# Side-chain replacements in a nanobody against a Ner DNA-binding domain

The site posed a problem of mixed chemistry. Its helices and loops set charged side chains of both signs beside hydrophobic ones, so a binder had to cover greasy surface without stranding a charge. The target was a Ner winged helix-turn-helix DNA-binding domain-containing protein from Alphaproteobacteria, and the binder was a nanobody.

Target sequence: MARTADMVPAEIRFRLNSKGLTFADVDRAYGLKDGTARKAARQPHIDGELAIAEMLSCSPRELWPSRFGVGGKRLKPQPVKNYTDPPRLSHRQKQRAA

Starting nanobody: QVKLEESGGGLVQAGGSLRLSCAASGSTSSIKFMGWFRQAPGKEREFVADIWFGDDIIYYADSVKGRFTIYRDNYKNTVYLQMNSLKPEDTAVYYCNAFDNSTRLLYWGQGTQVTVSS

Folding the sequences together gives this model.
């Protein structure tokens, strides 16, 4: 399963839900602060990344290749672009409401 | 409450085989999946294999595909990991876990040592 782009948060949620799991389940199972797994799906957060990947039976690199570099090591520091949220579709829909 | 007990670890020569067992006890009727993880000294814990109850979907880490087999006894709350063609890099403490659907908690065993000598 080689990906060239990070899995988007909606697909991560979908994959969890298809297994009967939620982001809250990931947080609870791994003793994480509420909202940690959901945040990790959107931007770098090492503990949330590990937890999501383990619940999805894969490695974090398989979900977020952009967070890892040559040789498969997690980037330290993470590129600033990894903290930028993707544009919202609802934002564009509101602007066209006429 | 779910309690997990691993067994079957030990010392084995490279190329050899071991079978690990994980017996679940307590309130086990709602277990959603069970699996195996391993941790070598100085390394982060890594996923090895799991089996999802109900649809019996099985996943393996790439590093063990074709060498390890996970399976369960349908009438026992026991999951097995058959490990063949063992390599020194398989040396680790192997942990069993189980996710309980009723509590939504993940339970872990104490671990069993596997040592593969060259």
């Amino acid at each position: 399963m080689a990906r060239t782009a990070d899995m988007v948060p909606a697909e991560i949620r979908f994959r969890l839900n298809s297994k009967g799991l939620t982001f809250a389940d990931v947080d609870r199972a791994y003793g994480l602060k509420d909202g940690t797994a959901r945040k990790a799906a959107r931007q770098p957060h090492i503990d949330g990344e590990l937890a999501i990947a383990e619940m999805l039976s894969c490695s974090p690199r398989e979900l977020w290749p952009s967070r890892f570099g040559v040789g498969g090591k997690r980037l330290k520091p993470q590129p600033v672009k990894n903290y930028t949220d993707p544009p919202r579709l609802s934002h564009r829909q509101k602007q066209r409401a006429a | 409450q779910v309690k997990l007990e691993e067994s079957g670890g030990g010392l084995v020569q490279a190329g050899g085989s071991l079978r690990l067992s994980c017996a679940a006890s307590g309130s086990t009727s709602s277990i959603k999946f069970m699996g195996w993880f391993r941790q070598a000294p100085g390394k982060e814990r890594e996923f090895v294999a799991d089996i999802w109850f109900g649809d019996d979907i099985i996943y393996y880490a790439d590093s063990v595909k074709g060498r390890f087999t996970i399976y369960r006894d349908n009438y026992k709350n026991t999951v097995y990991l058959q490990m063949n063609s063992l390599k020194p890099e398989d040396t680790a403490v192997y942990y069993c876990n189980a996710f309980d659907n009723s509590t939504r908690l993940l339970y872990w065993g104490q671990g069993t040592q596997v040592t593969v000598s060259s």

Nothing was measured: every structure and binding outcome was computed. Numbering ran sequentially along each chain, with no antibody scheme. A script chose the replacements, building each candidate on the best design so far, called the template.

## Trp52Phe and Leu106Phe

In the starting nanobody, Trp52 of CDR2 lay against target Lys19, and Leu106 of CDR3 against target Ala29 and Tyr30. With phenylalanine at both, the prediction was far worse than for the template. No reliable binding arrangement emerged, and neither replacement could be blamed alone.

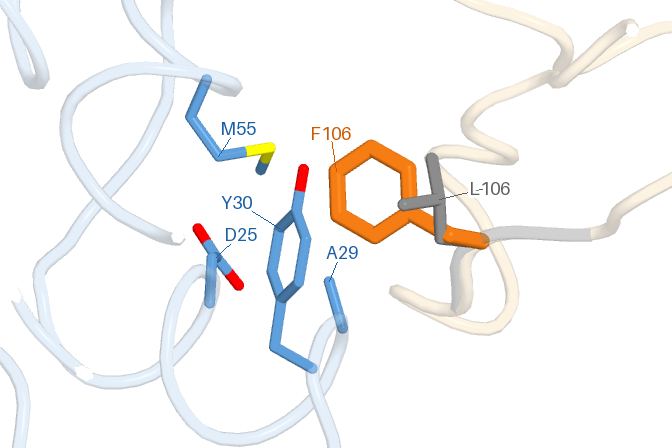
Leu106Phe overlaid on the template's pose near target Ala29, Tyr30 and Met55, with the old side chain gray, the new one orange and target residues blue. Only one of the repeated predictions is pictured each time, with dashes for its possible hydrogen bonds; the text follows the consensus of the predictions, so the two can differ.

## Lys32Arg, Gly54Ser and Tyr59Ile

Lys32 in CDR1 hydrogen-bonded to the backbone of target Lys19. In CDR2, Gly54 had no steady contact, while Tyr59 hydrogen-bonded to target Lys19 and leaned on it and Ser57. The variant's predicted affinity came out far behind the template's. Its placement was uncertain, leaving no contacts to explain why.

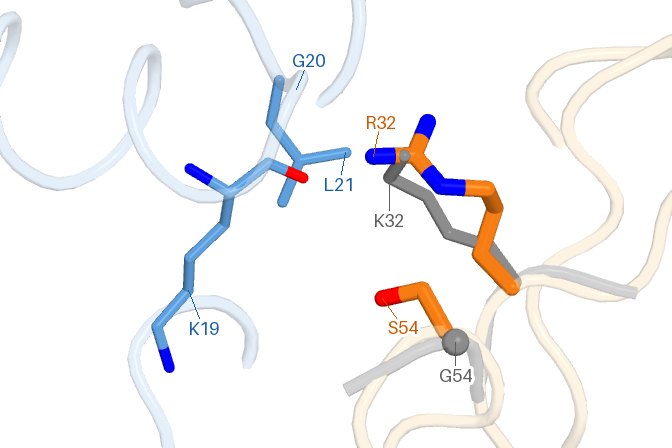
Lys32Arg and Gly54Ser overlaid on the template's pose, with target Lys19, Gly20 and Leu21.

## Asp50Glu and Arg104Phe

Asp50 in CDR2 hydrogen-bonded to target Ser57. Arg104 in CDR3 formed a salt bridge with target Asp25 and a hydrogen bond to the Gly20 backbone. This sequence was predicted to bind much more loosely, with no settled pose. Phenylalanine could supply neither of arginine's polar interactions, though the longer acid may also have fitted poorly.

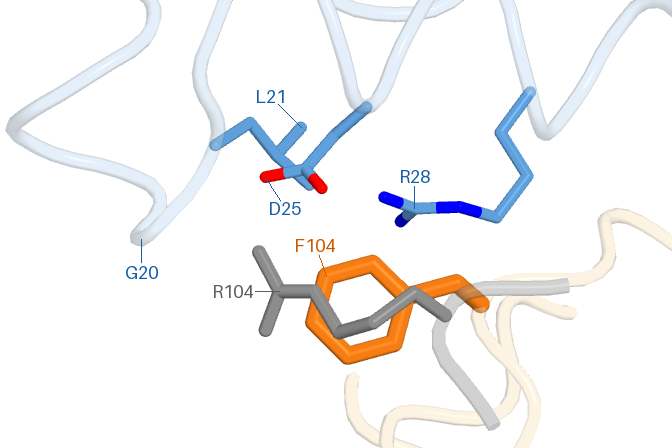
Arg104Phe with target Gly20, Asp25 and Arg28.

## Tyr59Ile, Phe99Pro and Leu105Thr

Tyr59 touched target Lys19 and Ser57. In CDR3, Phe99 rested on target Leu21 and Met55, and Leu105 on target Arg28. Against the template, the computed result was far worse. No dependable complex formed; proline may have both removed hydrophobic cover and distorted the loop's base.

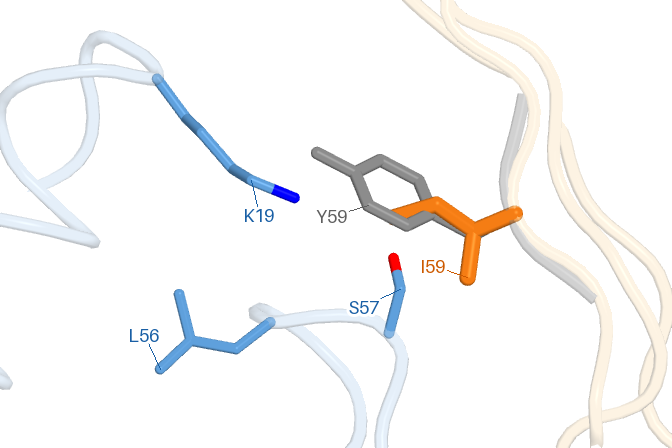
Tyr59Ile overlaid on the template's pose, with target Lys19, Leu56 and Ser57.

## Phe33Ala and Leu105Arg

Phe33 in CDR1 only grazed target Met55, and Leu105 lay along target Arg28. Modelled affinity fell far behind the template's, and the pose was unresolved. An arginine facing another arginine plausibly caused repulsion, but the missing ring could also have mattered.

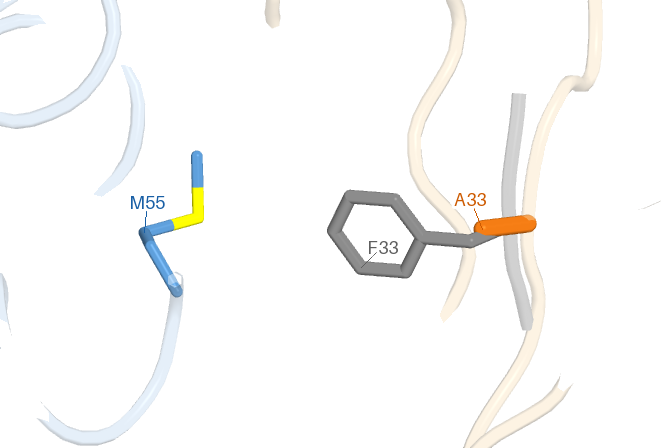
Phe33Ala overlaid on the template's pose, with target Met55.

## Trp52Phe and Arg104Ser

Trp52 covered target Lys19, while Arg104 engaged target Gly20 and Asp25. The sequence with both replacements was expected to bind far more loosely and found no convincing placement. Serine's inability to form the salt bridge was one possible cause.

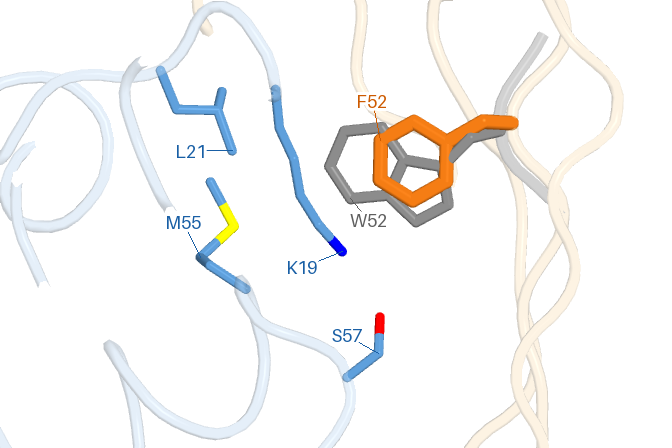
Trp52Phe overlaid on the template's pose, with target Lys19, Leu21, Met55 and Ser57.

## Trp52Ile

This candidate changed only Trp52, the large ring against target Lys19. It was predicted to be better and became the template.

Ile52 still touched that lysine, and its neighbors gained contacts. Binder Phe33 now met target Lys19 and Leu21, and binder Asp50 formed a salt bridge with target Lys19, which lost its hydrogen bond to binder Tyr59. A compact, branched side chain probably left room for the lysine to pair its charge while keeping its carbon chain covered. Phenylalanine, still a broad ring, may not have offered that room.

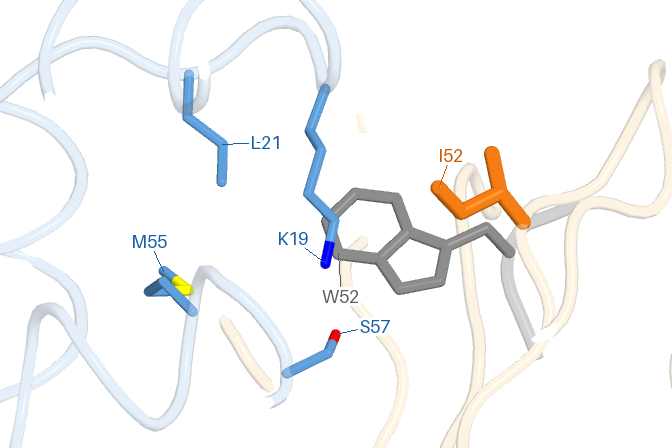
Trp52Ile with target Lys19, Leu21, Met55 and Ser57.

## Lys32Asp

In the new template, Lys32 lay against target Lys19. With aspartate there, predicted affinity came out far behind, and no trustworthy pose remained. An acid near a lysine might have looked attractive, but this position had used the target's backbone and packing surface. Aspartate was probably too short, and it could not donate a hydrogen bond to a carbonyl.

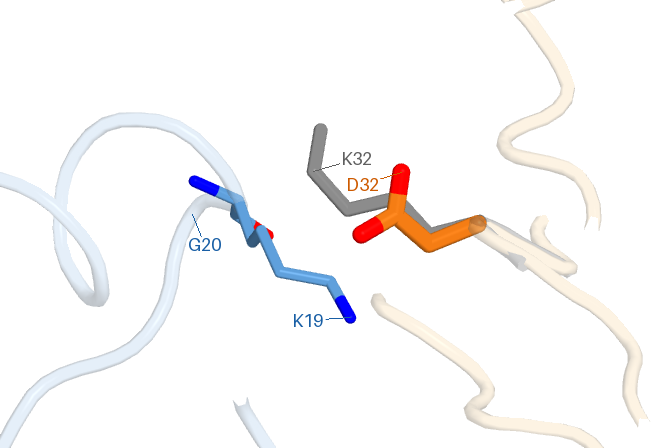
Lys32Asp overlaid on the template's pose, with target Lys19 and Gly20.

## Phe99Trp and Leu106Phe

Phe99 covered target Leu21 and Met55, next to Leu106 on target Ala29 and Tyr30. The enlarged pair was predicted to bind much more loosely, without a well-defined complex. Both stayed hydrophobic, which suggested that size or shape was the difficulty.

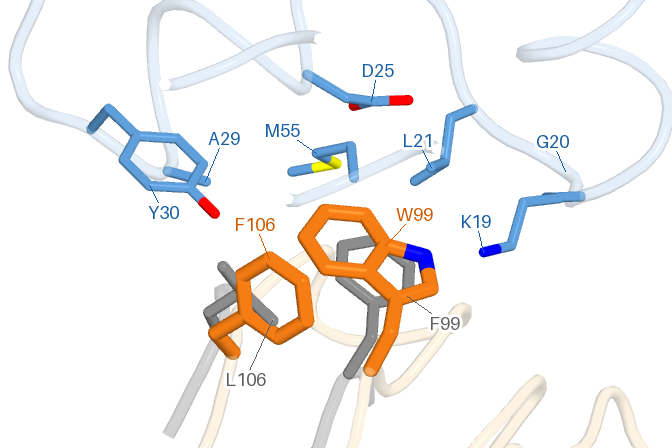
Phe99Trp and Leu106Phe with target Leu21, Ala29, Tyr30 and Met55.

## Lys32Arg, Ile58Thr and Tyr59Ile

Lys32 touched target Lys19, Ile58 in CDR2 had no lasting contact, and Tyr59 now rested only on target Ser57. The computed comparison favored this candidate, so all three replacements entered the template.

Arg32 hydrogen-bonded to the backbone of target Lys19 and lay across Lys19 and Gly20, as suited a long hydrogen-bond donor. Ile59 kept the contact with target Ser57, and Thr58 made no steady one. Lys32Arg and Tyr59Ile had fared badly earlier, alongside Gly54Ser and with Trp52 present. Perhaps the serine had been harmful, or Tyr59 became dispensable once Asp50 paired with the target's lysine. No replacement could take sole credit.

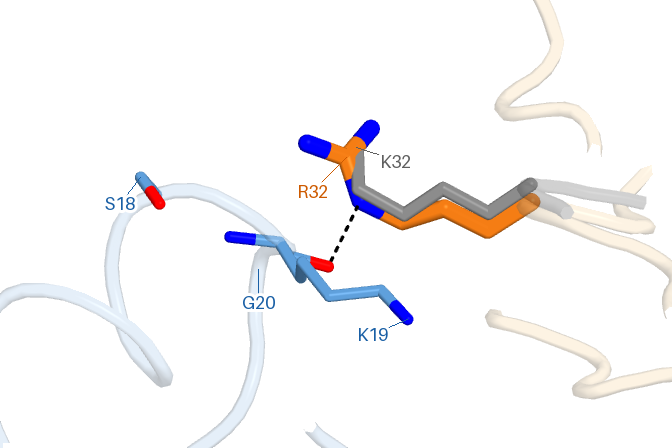
Lys32Arg with target Ser18, Lys19 and Gly20.

## Phe33Met, Asp50Thr and Leu106Phe

Phe33 covered target Lys19 and Leu21, Asp50 bonded to target Lys19 and Ser57, and Leu106 met target Ala29 and Tyr30. Predicted affinity dropped far below the template's, with no clear pose. Neutral threonine could not keep the salt bridge, although either hydrophobic change might have contributed.

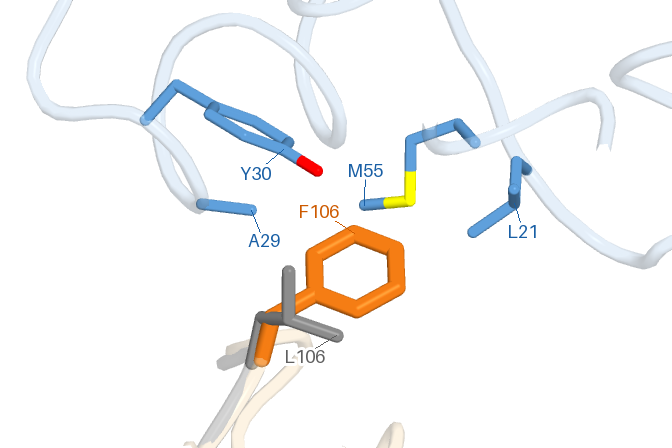
Leu106Phe overlaid on the template's pose, with target Leu21, Ala29, Tyr30 and Met55.

## Asp50Asn, Phe99Trp and Leu106Phe

Asp50 paired with target Lys19 and Ser57, Phe99 touched target Leu21, Asp25 and Met55, and Leu106 sat on target Ala29 and Tyr30. Binding was modelled as far looser, and placement was unreliable. Asparagine removed the charge, but the aromatic pair had already fared badly without it, so the charge's worth stayed unclear.

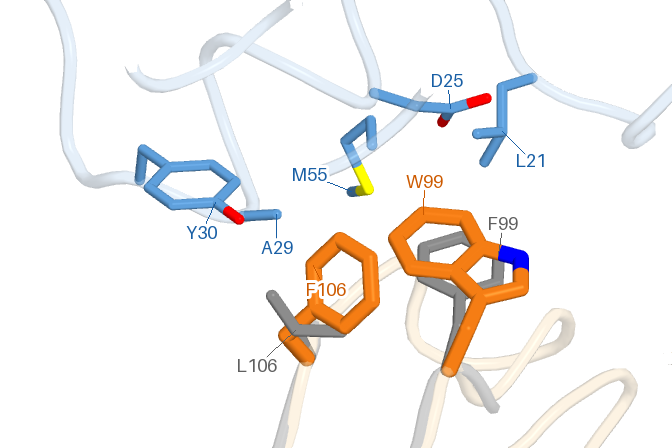
Phe99Trp and Leu106Phe overlaid on the template's pose, with target Leu21, Ala29, Tyr30 and Met55.

## Phe33Gln and Arg104Phe

Phe33 lay on target Lys19 and Leu21. Arg104 bonded to target Gly20 and Asp25 while pressing against the like-charged target Arg28. The prediction was far worse than for the template and gave no firm pose. Any relief of repulsion was apparently outweighed by losing the salt bridge, putting a polar amide on hydrophobic surface, or both.

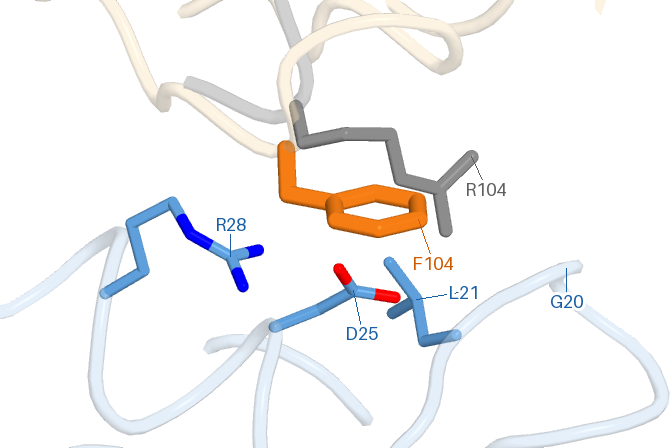
Arg104Phe overlaid on the template's pose, with target Gly20, Asp25 and Arg28.

## Ile52Phe, Ile59Leu and Leu105Arg

Ile52, Ile59 and Leu105 touched target Lys19, Ser57 and Arg28, respectively. The variant's computed affinity trailed the template's by a wide margin, and its position was indeterminate. A ring may have crowded the target's lysine again, or the new arginine may have repelled target Arg28.

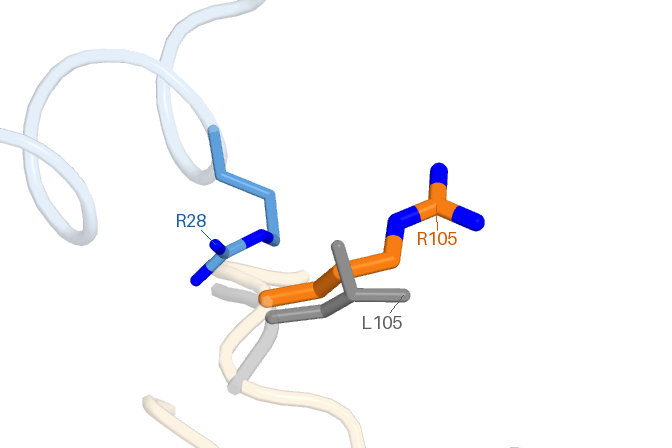
Leu105Arg with target Arg28.

## Met34Thr and Phe53Tyr

Neither Met34 in CDR1 nor Phe53 in CDR2 made steady contact with the target. The sequence containing both replacements was predicted to bind more tightly and became the template.

The new residues also stayed out of steady contact. Binder Phe33 extended its packing to target Met55, and binder Arg104 stopped pressing on target Arg28. A small shift of the loops was possible, but the contacts did not show which replacement helped or how.

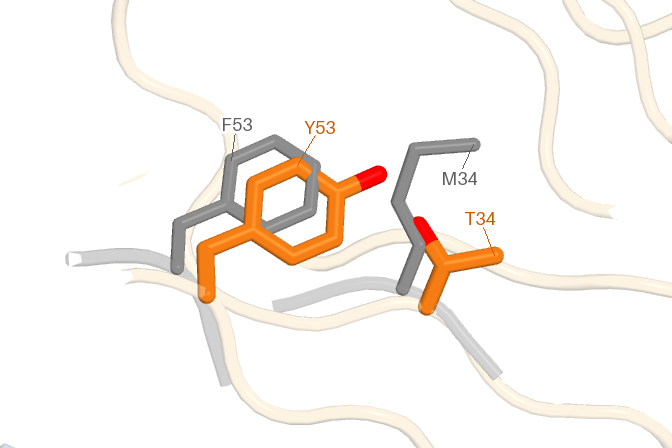
Met34Thr and Phe53Tyr, with no target residue close enough to be drawn.

## Phe33Val, Ile59Lys and Arg104Gly

Phe33 spanned target Lys19, Leu21 and Met55, Ile59 rested on target Ser57, and Arg104 held target Gly20 and Asp25. Against the template, the modelled outcome was far worse, with no credible complex. Valine probably covered too little, lysine added charge to a packing position, and glycine gave up the salt bridge; their effects could not be separated.

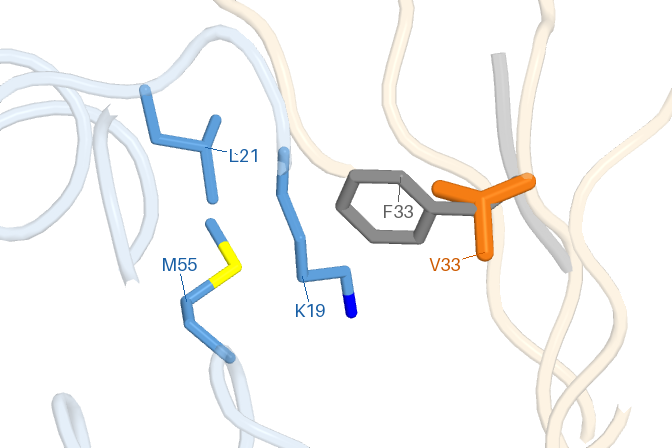
Phe33Val overlaid on the template's pose, with target Lys19, Leu21 and Met55.

## Leu105Ala and Leu106Val

Leu105 lay along target Arg28, and Leu106 reached target Ala29, Tyr30 and Met55. The shortened pair came out far behind in predicted affinity, and the binder had no assured position. Smaller side chains probably could not reach the surface the leucines had covered.

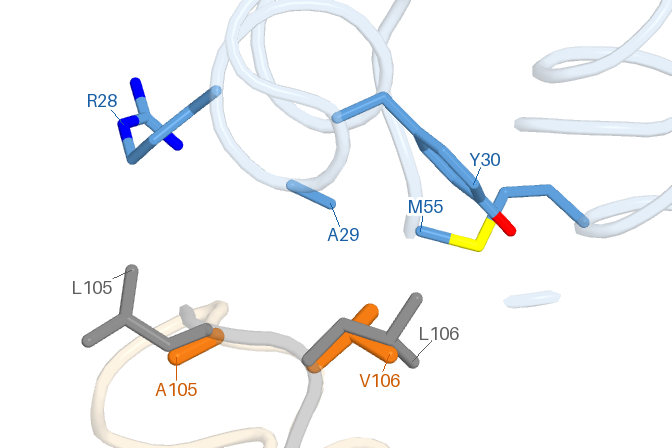
Leu105Ala and Leu106Val overlaid on the template's pose, with target Arg28, Ala29, Tyr30 and Met55.

## Phe33Trp and Asp50Glu

Phe33 covered target Lys19, Leu21 and Met55. Asp50 formed a salt bridge with target Lys19 and both touched and hydrogen-bonded to Ser57. This sequence was predicted to bind far more loosely, and it adopted a different pose.

Trp33 lay on target Arg13, Phe14 and Asn17, hydrogen-bonding to the last. Glu50 touched target Ala10 and formed a salt bridge with Arg13. The larger residues possibly no longer fitted the original site, and their new contacts did not compensate.

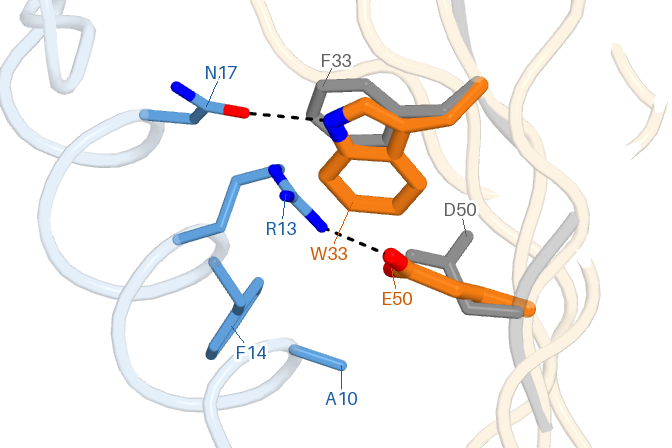
Phe33Trp and Asp50Glu, with the old binder overlaid on the new pose near target Ala10, Arg13, Phe14 and Asn17.

## The resulting design and what the target wanted

The best design carried Lys32Arg, Met34Thr, Trp52Ile, Phe53Tyr, Ile58Thr and Tyr59Ile. It was predicted to be far better than the start, with a confidently modelled interface.

Final nanobody: QVKLEESGGGLVQAGGSLRLSCAASGSTSSIRFTGWFRQAPGKEREFVADIIYGDDITIYADSVKGRFTIYRDNYKNTVYLQMNSLKPEDTAVYYCNAFDNSTRLLYWGQGTQVTVSS

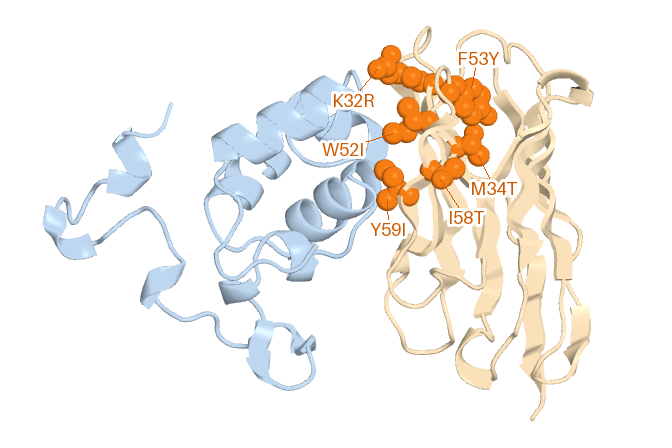
The whole final complex, with the target pale blue, the binder pale orange and side chains that differ from the start as orange spheres.

The predictions favored surrounding target Lys19 with a long hydrogen-bond donor at binder position 32, a phenyl ring at 33, a short acid at 50 and a compact hydrophobe at 52. Only Trp52Ile and Lys32Asp were tested alone, so the other preferences were less certain.

They also favored keeping binder Phe33 and Phe99 over target Leu21 and Met55, leucines at 105 and 106 along target Arg28 to Tyr30, and Arg104 paired with target Asp25. Isoleucine at binder 59 sufficed against target Ser57. The framework contributed contacts that were never varied: Phe37 and Arg45 met target Glu54, and Phe47 met target Ser57. Binder Asp62 remained near the like-charged target Glu62, also untested.

The predictions argued against an acid at binder 32, a ring at 52, positive charge at 105, and replacing Asp50 or Arg104. Candidates that enlarged or shrank the hydrophobic residues at 33, 99, 105 or 106 all fared badly in the models, suggesting that this site rewarded a close fit more than added bulk.